The target is an HTH hxlR-type domain-containing protein from Actinomycetota, and the sequence shown may be just one domain of it. The binder is a nanobody, with residues numbered sequentially along each chain rather than by an antibody scheme.

Target: MATIYACSSGAHRFNEFRQSLPGVSPTTLSERLEQLEAAGIVERRLVAGRPPHAEYALTSRGERLALAVAGLLEH

Starting nanobody: QVQLQESGGGLVQAGGSLRLSCKASGIIFSRYTTTWYRQAPGKERELVALIEPYGVRSTVDSVKGRFTISRDNVQNTVYLEMNNLKPEDTAVYYCNAQNPDTDEEYWGQGTQVTVSS

Predicted starting complex, target first:
Amino acid sequence: MATIYACSSGAHRFNEFRQSLPGVSPTTLSERLEQLEAAGIVERRLVAGRPPHAEYALTSRGERLALAVAGLLEH
Amino acid sequence: QVQLQESGGGLVQAGGSLRLSCKASGIIFSRYTTTWYRQAPGKERELVALIEPYGVRSTVDSVKGRFTISRDNVQNTVYLEMNNLKPEDTAVYYCNAQNPDTDEEYWGQGTQVTVSS
């Protein structure tokens, strides 16, 4: 899934995912991130800042899936 | 003249529910990160929940599963639904709107929530 690949490639904030996935609507991206969170592939954390914001990181399961996806895209 | 007006606070028994509202004039909430903070007497103001312009939501662990933030773009209002309230949730709750791209930041005046045992 392209969202997992974006996260493994450095996207952590919603707008970073949007920049990496320019053909995906904000509504669709939000749904995909929620689905990945529910499946235990990403975790969402509240991060202090100006303004505070949500960040996403791959879980251990997510890291394994990212490696599998990267292997399929090799060559 | 931007104004954020909180409402919905009050006195409630432990286990009860309240819904806080923050209504904006002069800005459109869907362009801002809107955050609820709270401050108990003698404590520092702490972050409770946020909603980002595109609807991404997050809450702090201490209220996860009990508090839900939401936004109504038609009424230009952000809500904090608080369920299963505990005495430690007693505080003044503040609405904040901030745009990271413009240094704009706005605060409401706060609404008191008191949870009795």
């Amino acid at each position: 899934m392209a969202t997992i690949y974006a996260c493994s490639s450095g996207a952590h904030r919603f707008n970073e995912f949007r920049q990496s996935l320019p053909g995906v609507s904000p509504t669709t991206l939000s749904e995909r991130l929620e689905q990945l969170e529910a499946a235990g592939i990403v975790e969402r954390r509240l991060v202090a800042g100006r303004p505070p914001h949500a960040e996403y990181a791959l879980t251990s399961r997510g890291e394994r899936l990212a490696l599998a996806v990267a292997g399929l895209l090799e060559h | 003249q931007v104004q954020l007006q909180e409402s919905g606070g009050g006195l409630v028994q432990a286990g009860g529910s309240l819904r806080l509202s923050c209504k904006a004039s002069g800005i459109i909430f869907s362009r801002y990160t809107t955050t609820w903070y709270r401050q108990a007497p003698g404590k520092e103001r702490e972050l409770v929940a946020l909603i980002e312009p595109y609807g991404v939501r997050s809450t702090v662990d201490s209220v996860k599963g009990r508090f839900t933030i939401s936004r109504d773009n038609v009424q230009n209002t952000v809500y904090l639904e608080m369920n299963n309230l505990k005495p430690e949730d007693t505080a003044v709750y503040y609405c904040n709107a901030q745009n990271p791209d413009t240094d704009e930041e706005y605060w409401g005046q706060g609404t008191q929530v008191t949870v009795s045992s």

The site on the target comprises a loop from Ala48 to Pro52, flanking strands that carry Arg44, Leu46, His53 and Ala54, and a helical surface that includes Phe14, Arg18, Pro26, Ser30 and Glu34. All structures and binding outcomes here are computed, and none has been measured. Each design edits the current lead, initially the starting nanobody.

## Design 1: Tyr54Met

The short version for Tyr54Met: likely no change in predicted binding. In CDR2, the tyrosine lies against target Phe14, Arg18 and Pro26 and hydrogen-bonds to that arginine. Methionine keeps only the Phe14 contact, which suggests the others are dispensable here. The edit is not kept.

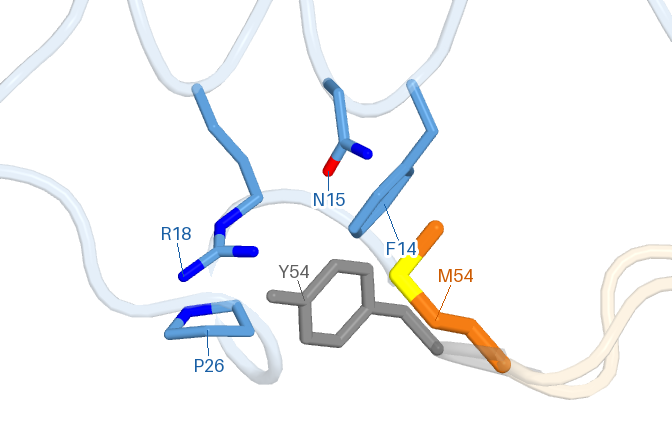
Tyr54Met near target Phe14, Arg18 and Pro26, with the old side chain gray, the new one orange and target residues blue. The close-ups each come from a single predicted structure, whose polar contacts are dashed; a bond that most other predictions lack is treated as absent in the text.

## Design 2: Ile28Thr

For Ile28Thr, predicted binding moves in neither direction. This CDR1 position has no stable contact with the target before or after. Binder Arg57 gains a salt bridge to target Glu34, but the current lead stays.

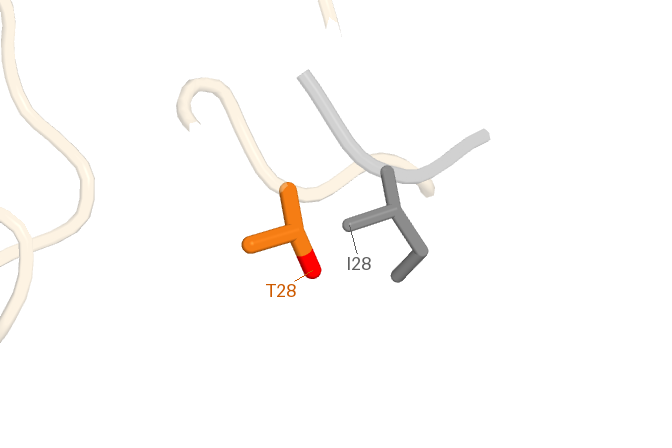
Ile28Thr, with no target residue close enough to draw.

## Design 3: Thr33Pro/Tyr54Arg/Gln98Ala

Under Thr33Pro/Tyr54Arg/Gln98Ala, predicted affinity goes down. In the current lead, binder Thr33 and Gln98 both rest on target Pro51; the variant cannot be placed reliably. Proline may distort the backbone, alanine offers less packing surface, and arginine may be repelled by target Arg18. Their effects cannot be separated, and all are dropped.

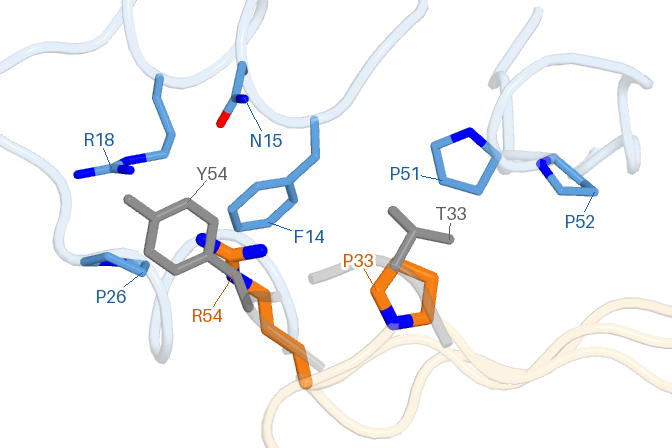
Tyr54Arg and Thr33Pro with target Phe14, Arg18, Pro51 and Pro52.

## Design 4: Arg57Glu/Ser58Ile/Gln98Tyr

With Arg57Glu/Ser58Ile/Gln98Tyr, the modelled association seems to hold. Binder residue 57 hydrogen-bonds to target Arg44 through its own backbone, which probably explains why the bond survives a charge reversal. Binder Ile58 extends the serine's contact with target Leu46 to Arg44 and Arg45, while binder Tyr98 still lies on target Arg50 and Pro51. The current lead stays.

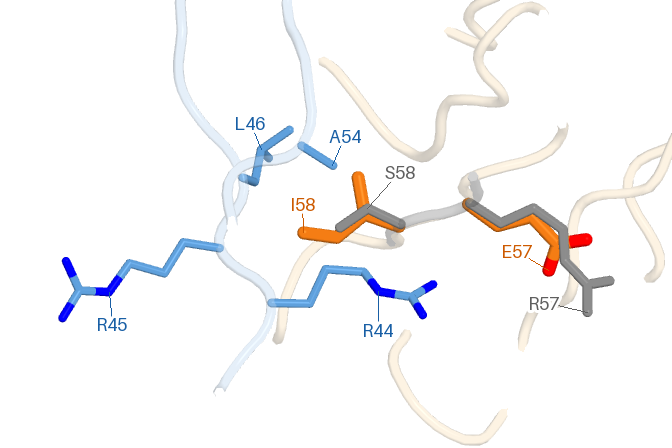
Ser58Ile and Arg57Glu with target Arg44, Arg45 and Leu46.

## Design 5: Thr35Ala/Glu52Asp/Arg57Lys

The short version for Thr35Ala/Glu52Asp/Arg57Lys: no change in binding is expected. Binder Ala35 loses target Pro52, and the shorter binder Asp52 reaches neither target His53 nor the Ala54 backbone. Lysine preserves the backbone bond to target Arg44.

Elsewhere, binder Tyr54 moves its hydrogen bond from target Arg18 to Asn15, and binder Thr33 picks up target Pro52, while binder Gln98 and Pro100 lose some packing on the target loop. The gains may offset the losses. Nothing is carried forward.

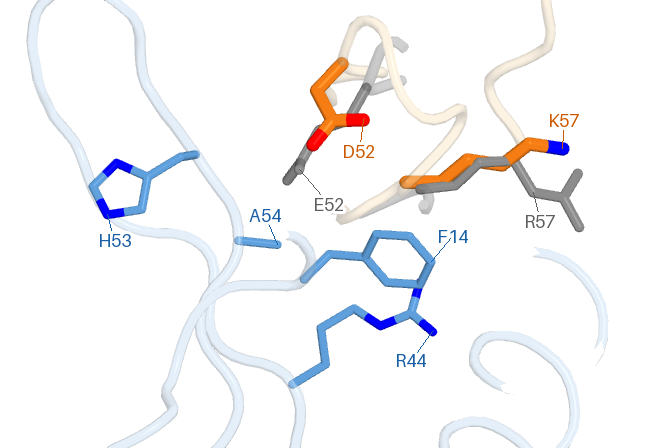
Arg57Lys and Glu52Asp with target Arg44, His53 and Ala54.

## Design 6: Thr33Asn/Thr35Trp/Tyr54Trp

For Thr33Asn/Thr35Trp/Tyr54Trp, the direction of predicted binding is downward. The two small threonines sit against target Pro51 and Pro52, and the tyrosine against the helical surface. Tryptophan could crowd either spot, but the new complex is too uncertain to show this or to single out an edit. The set is discarded.

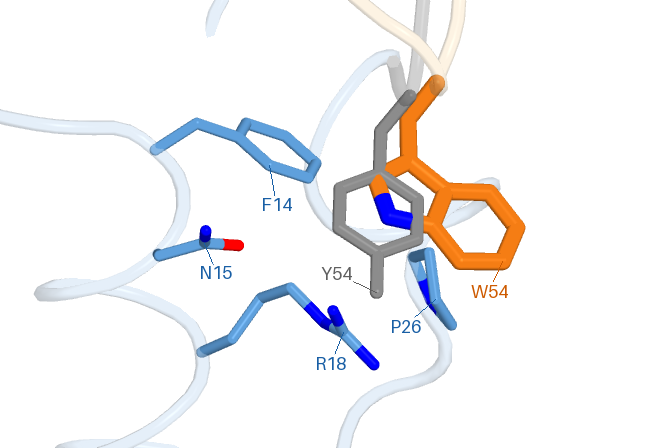
Tyr54Trp with target Phe14, Arg18 and Pro26.

## Design 7: Thr33Val

Under Thr33Val, computed affinity holds steady. Valine is a nonpolar match for threonine's shape, keeping target Pro51 and adding Pro52, so the hydroxyl appears unnecessary. Binder Ser58 gains a hydrogen bond to the backbone of target Leu46, and binder Pro100 loses target Pro51. The current lead retains threonine.

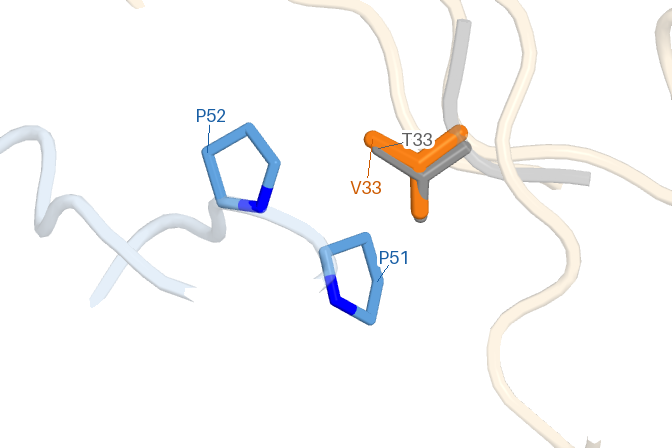
Thr33Val with target Pro51 and Pro52.

## Design 8: Leu50Tyr

With Leu50Tyr, the modelled association seems to deteriorate. Leucine nestles among target Leu46, Pro52 and His53, whereas tyrosine yields no dependable binding arrangement. The longer, rigid side chain may not fit at the base of the target loop. The edit is dropped.

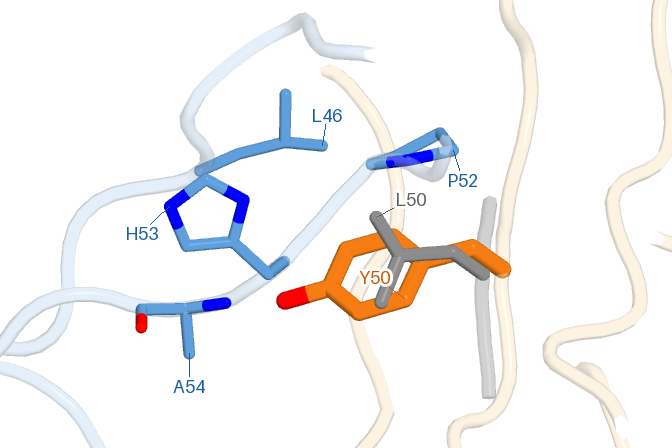
Leu50Tyr with target Leu46, Pro52 and His53.

## Design 9: Arg31Thr/Leu50Asn/Val56Ile

The short version for Arg31Thr/Leu50Asn/Val56Ile: better predicted binding. Binder Asn50 trades leucine's packing for a hydrogen bond to the backbone of target Pro52. Binder Ile56 keeps valine's contact with target Phe14 and also reaches Arg44. Binder residue 31 has no stable contact either way, and binder Tyr54 lets go of target Arg18.

The new bond and the larger hydrophobic side chain are plausible contributors, though neither is tested alone. This design becomes the current lead.

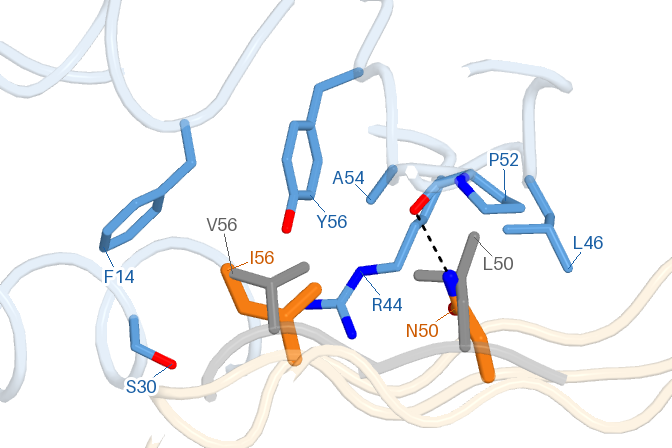
Val56Ile and Leu50Asn with target Phe14, Arg44, Leu46 and Pro52.

## Design 10: Glu52Trp

For Glu52Trp, the direction of predicted binding is steeply downward. Glutamate lies along target His53 and hydrogen-bonds to the Ala54 backbone. Tryptophan is much bulkier and cannot accept that bond in the same way, which may be why no credible complex emerges. Glutamate stays.

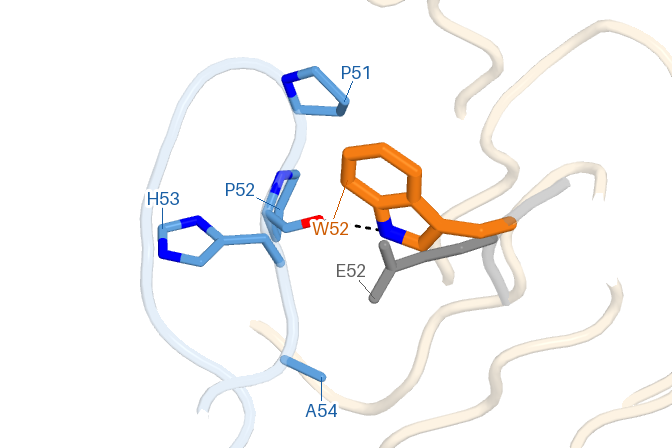
Glu52Trp with target Pro52, His53 and Ala54.

## Design 11: Glu52Thr/Arg57Lys/Thr59Val

Under Glu52Thr/Arg57Lys/Thr59Val, expected affinity goes down. Binder Thr52 loses target His53 and Ala54. Lysine keeps the backbone bond to target Arg44 but lacks the salt bridge that arginine makes to target Glu34 in the current lead. Binder residue 59 only grazes target Leu46 either way.

Binder Tyr54 regains its bond to target Arg18, apparently without making up the loss. Similar edits are tolerated in design 5, so their cost may depend on the surrounding sequence. The set is not kept.

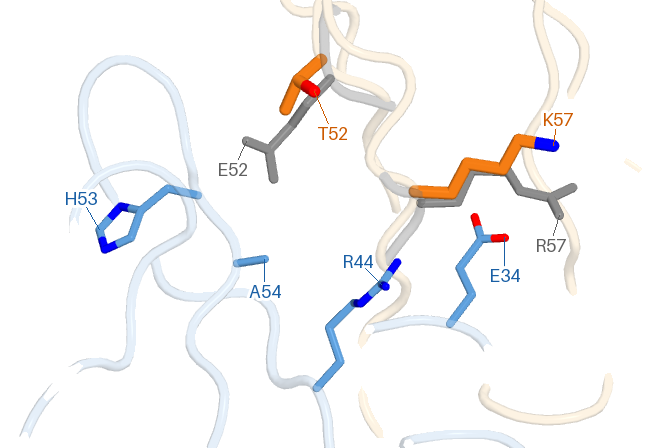
Arg57Lys and Glu52Thr with target Glu34, Arg44, His53 and Ala54.

## Design 12: Tyr54Ile/Ile56Asp/Pro100Leu

With Tyr54Ile/Ile56Asp/Pro100Leu, the modelled association seems to deteriorate sharply. In the current lead, binder Tyr54 and Ile56 both cover target Phe14, and binder Pro100 meets target Pro51. The variant has no trustworthy placement. A charged aspartate beside the phenyl ring is a reasonable suspect, but the other edits may share the blame. All are discarded.

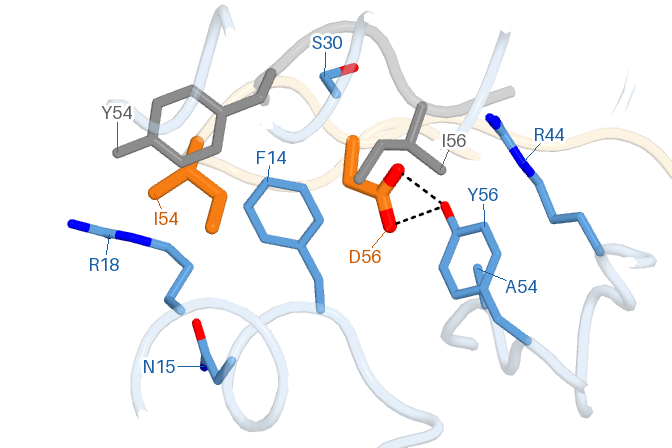
Ile56Asp and Tyr54Ile with target Phe14, Ser30 and Arg44.

## Design 13: Thr35Gly/Glu52Phe/Gln98Val

The short version for Thr35Gly/Glu52Phe/Gln98Val: much worse predicted binding. The original side chains line the target from Arg50 to Ala54, the threonine only lightly, and the new contacts cannot be assigned. Replacing the hydrogen-bonding glutamate with a ring echoes design 10, although glycine and valine may also contribute. The current lead stays.

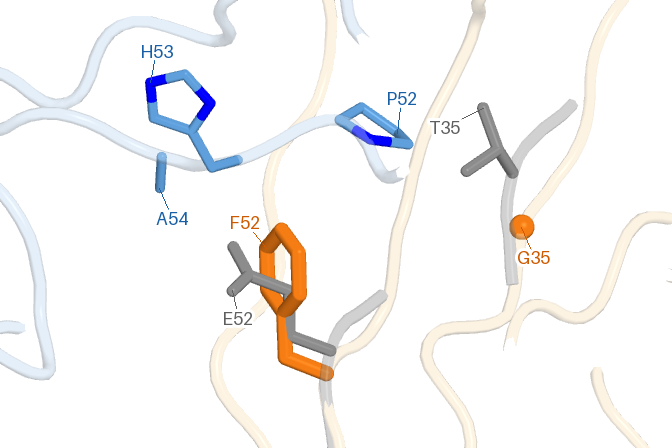
Glu52Phe and Thr35Gly with target Pro52, His53 and Ala54.

## Design 14: Ile56Lys

For Ile56Lys, predicted binding moves far downward. Isoleucine sits against target Phe14 and Arg44, while lysine leaves the binder's position unresolved. The likely problem is a positive charge placed at a hydrophobic contact and next to an arginine. The edit is dropped.

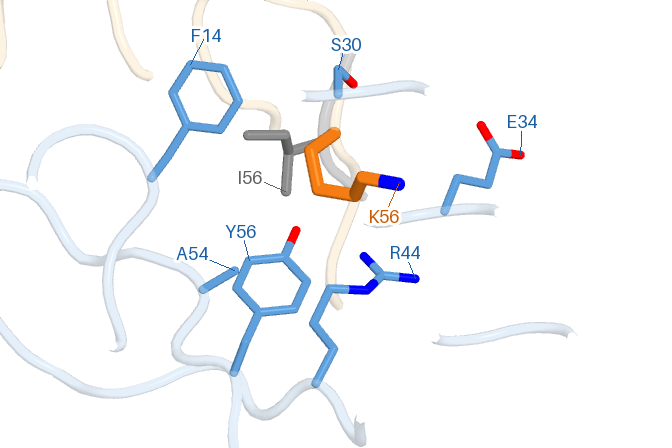
Ile56Lys with target Phe14, Glu34 and Arg44.

## Design 15: Ile28Thr/Phe29Leu/Gln98Ile

Under Ile28Thr/Phe29Leu/Gln98Ile, predicted affinity goes up. Neither CDR1 position engages the target steadily, before or after. In CDR3, Ile98 keeps glutamine's contacts with target Arg50 and Pro51, and binder Glu105 now packs against that arginine. A nonpolar side chain may suit the proline ring better, but indirect CDR1 effects remain possible, even though Ile28Thr alone is neutral in design 2. All three edits enter the current lead.

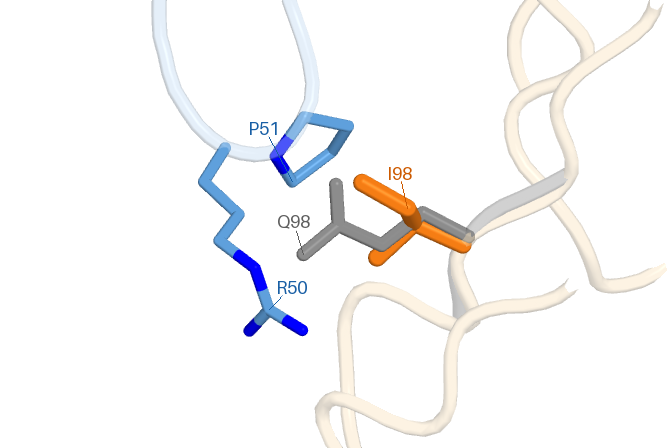
Gln98Ile with target Arg50 and Pro51.

## Design 16: Gly55Asn

With Gly55Asn, the modelled association seems to improve. Glycine only brushes target Ser30, and asparagine makes similarly faint contact with target Ser30 and Glu34. An amide is compatible with these polar neighbours, but such marginal contacts do not explain the gain. The edit joins the current lead.

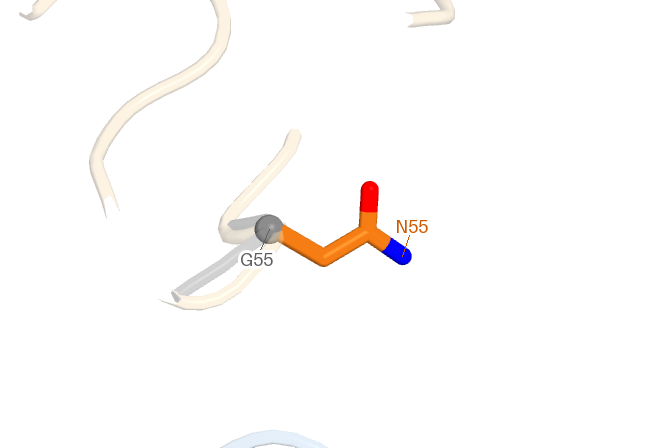
Gly55Asn, with no target residue near enough to be shown.

## Design 17: Thr59Leu

The short version for Thr59Leu: likely no change in computed binding. Both side chains merely skim target Leu46. Binder Lys64 gains a hydrogen bond to the backbone of target Arg44 without evident benefit, and the edit is not kept.

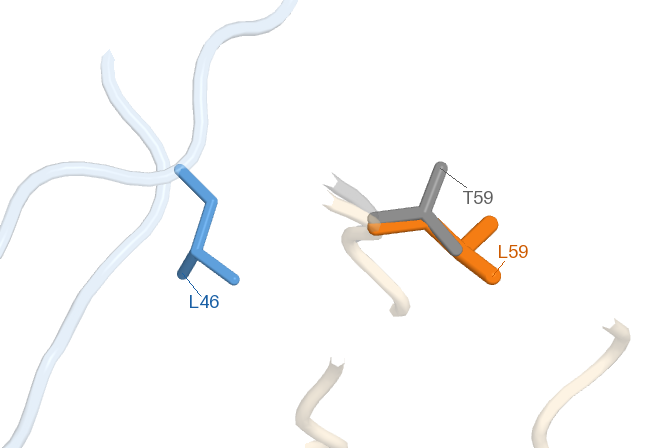
Thr59Leu with target Leu46.

## The resulting nanobody

The overall best is design 16, which carries Ile28Thr/Phe29Leu/Arg31Thr/Leu50Asn/Gly55Asn/Val56Ile/Gln98Ile. It is predicted to bind far better than the starting nanobody, with moderate confidence in the modelled interface.

Final sequence: QVQLQESGGGLVQAGGSLRLSCKASGITLSTYTTTWYRQAPGKERELVANIEPYNIRSTVDSVKGRFTISRDNVQNTVYLEMNNLKPEDTAVYYCNAINPDTDEEYWGQGTQVTVSS

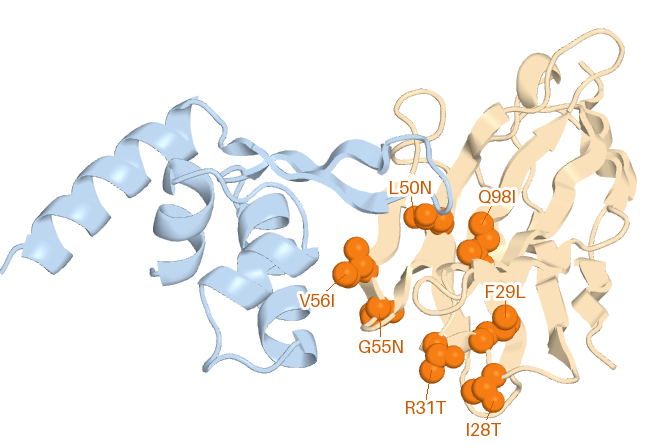
The final complex, with the target pale blue, the binder pale orange and side chains that differ from the start as orange spheres.

## What this target wants

The predictions favor an interface built largely on CDR2, with hydrogen bonds from binder Asn50 and Glu52 to the backbone of target Pro52 and Ala54, respectively. Target Phe14 is covered by binder Tyr54 and the hydrophobic Ile56, with methionine a tolerated substitute for the tyrosine in the starting nanobody. Binder Arg57 pairs with target Glu34 and bonds through its backbone to target Arg44. Asparagine is favored over glycine at binder position 55, for unclear reasons.

Around the target loop, the models favor compact packing bordered by acidic side chains. Binder Thr33 and Ile98 meet target Pro51, binder Leu47 and Ser58 meet target Leu46, and binder Asp103 and Glu105 form salt bridges with target Arg50, though neither acid is tested by an edit.

The clearest things to avoid in the binder, each predicted from a single edit, are tyrosine at 50, tryptophan at 52 and lysine at 56. Combined edits suggest extending that caution to other aromatic residues at 52 and to negative charge at 56. Extra contacts alone, such as those of binder Val33 or Ile58, need not improve predicted binding.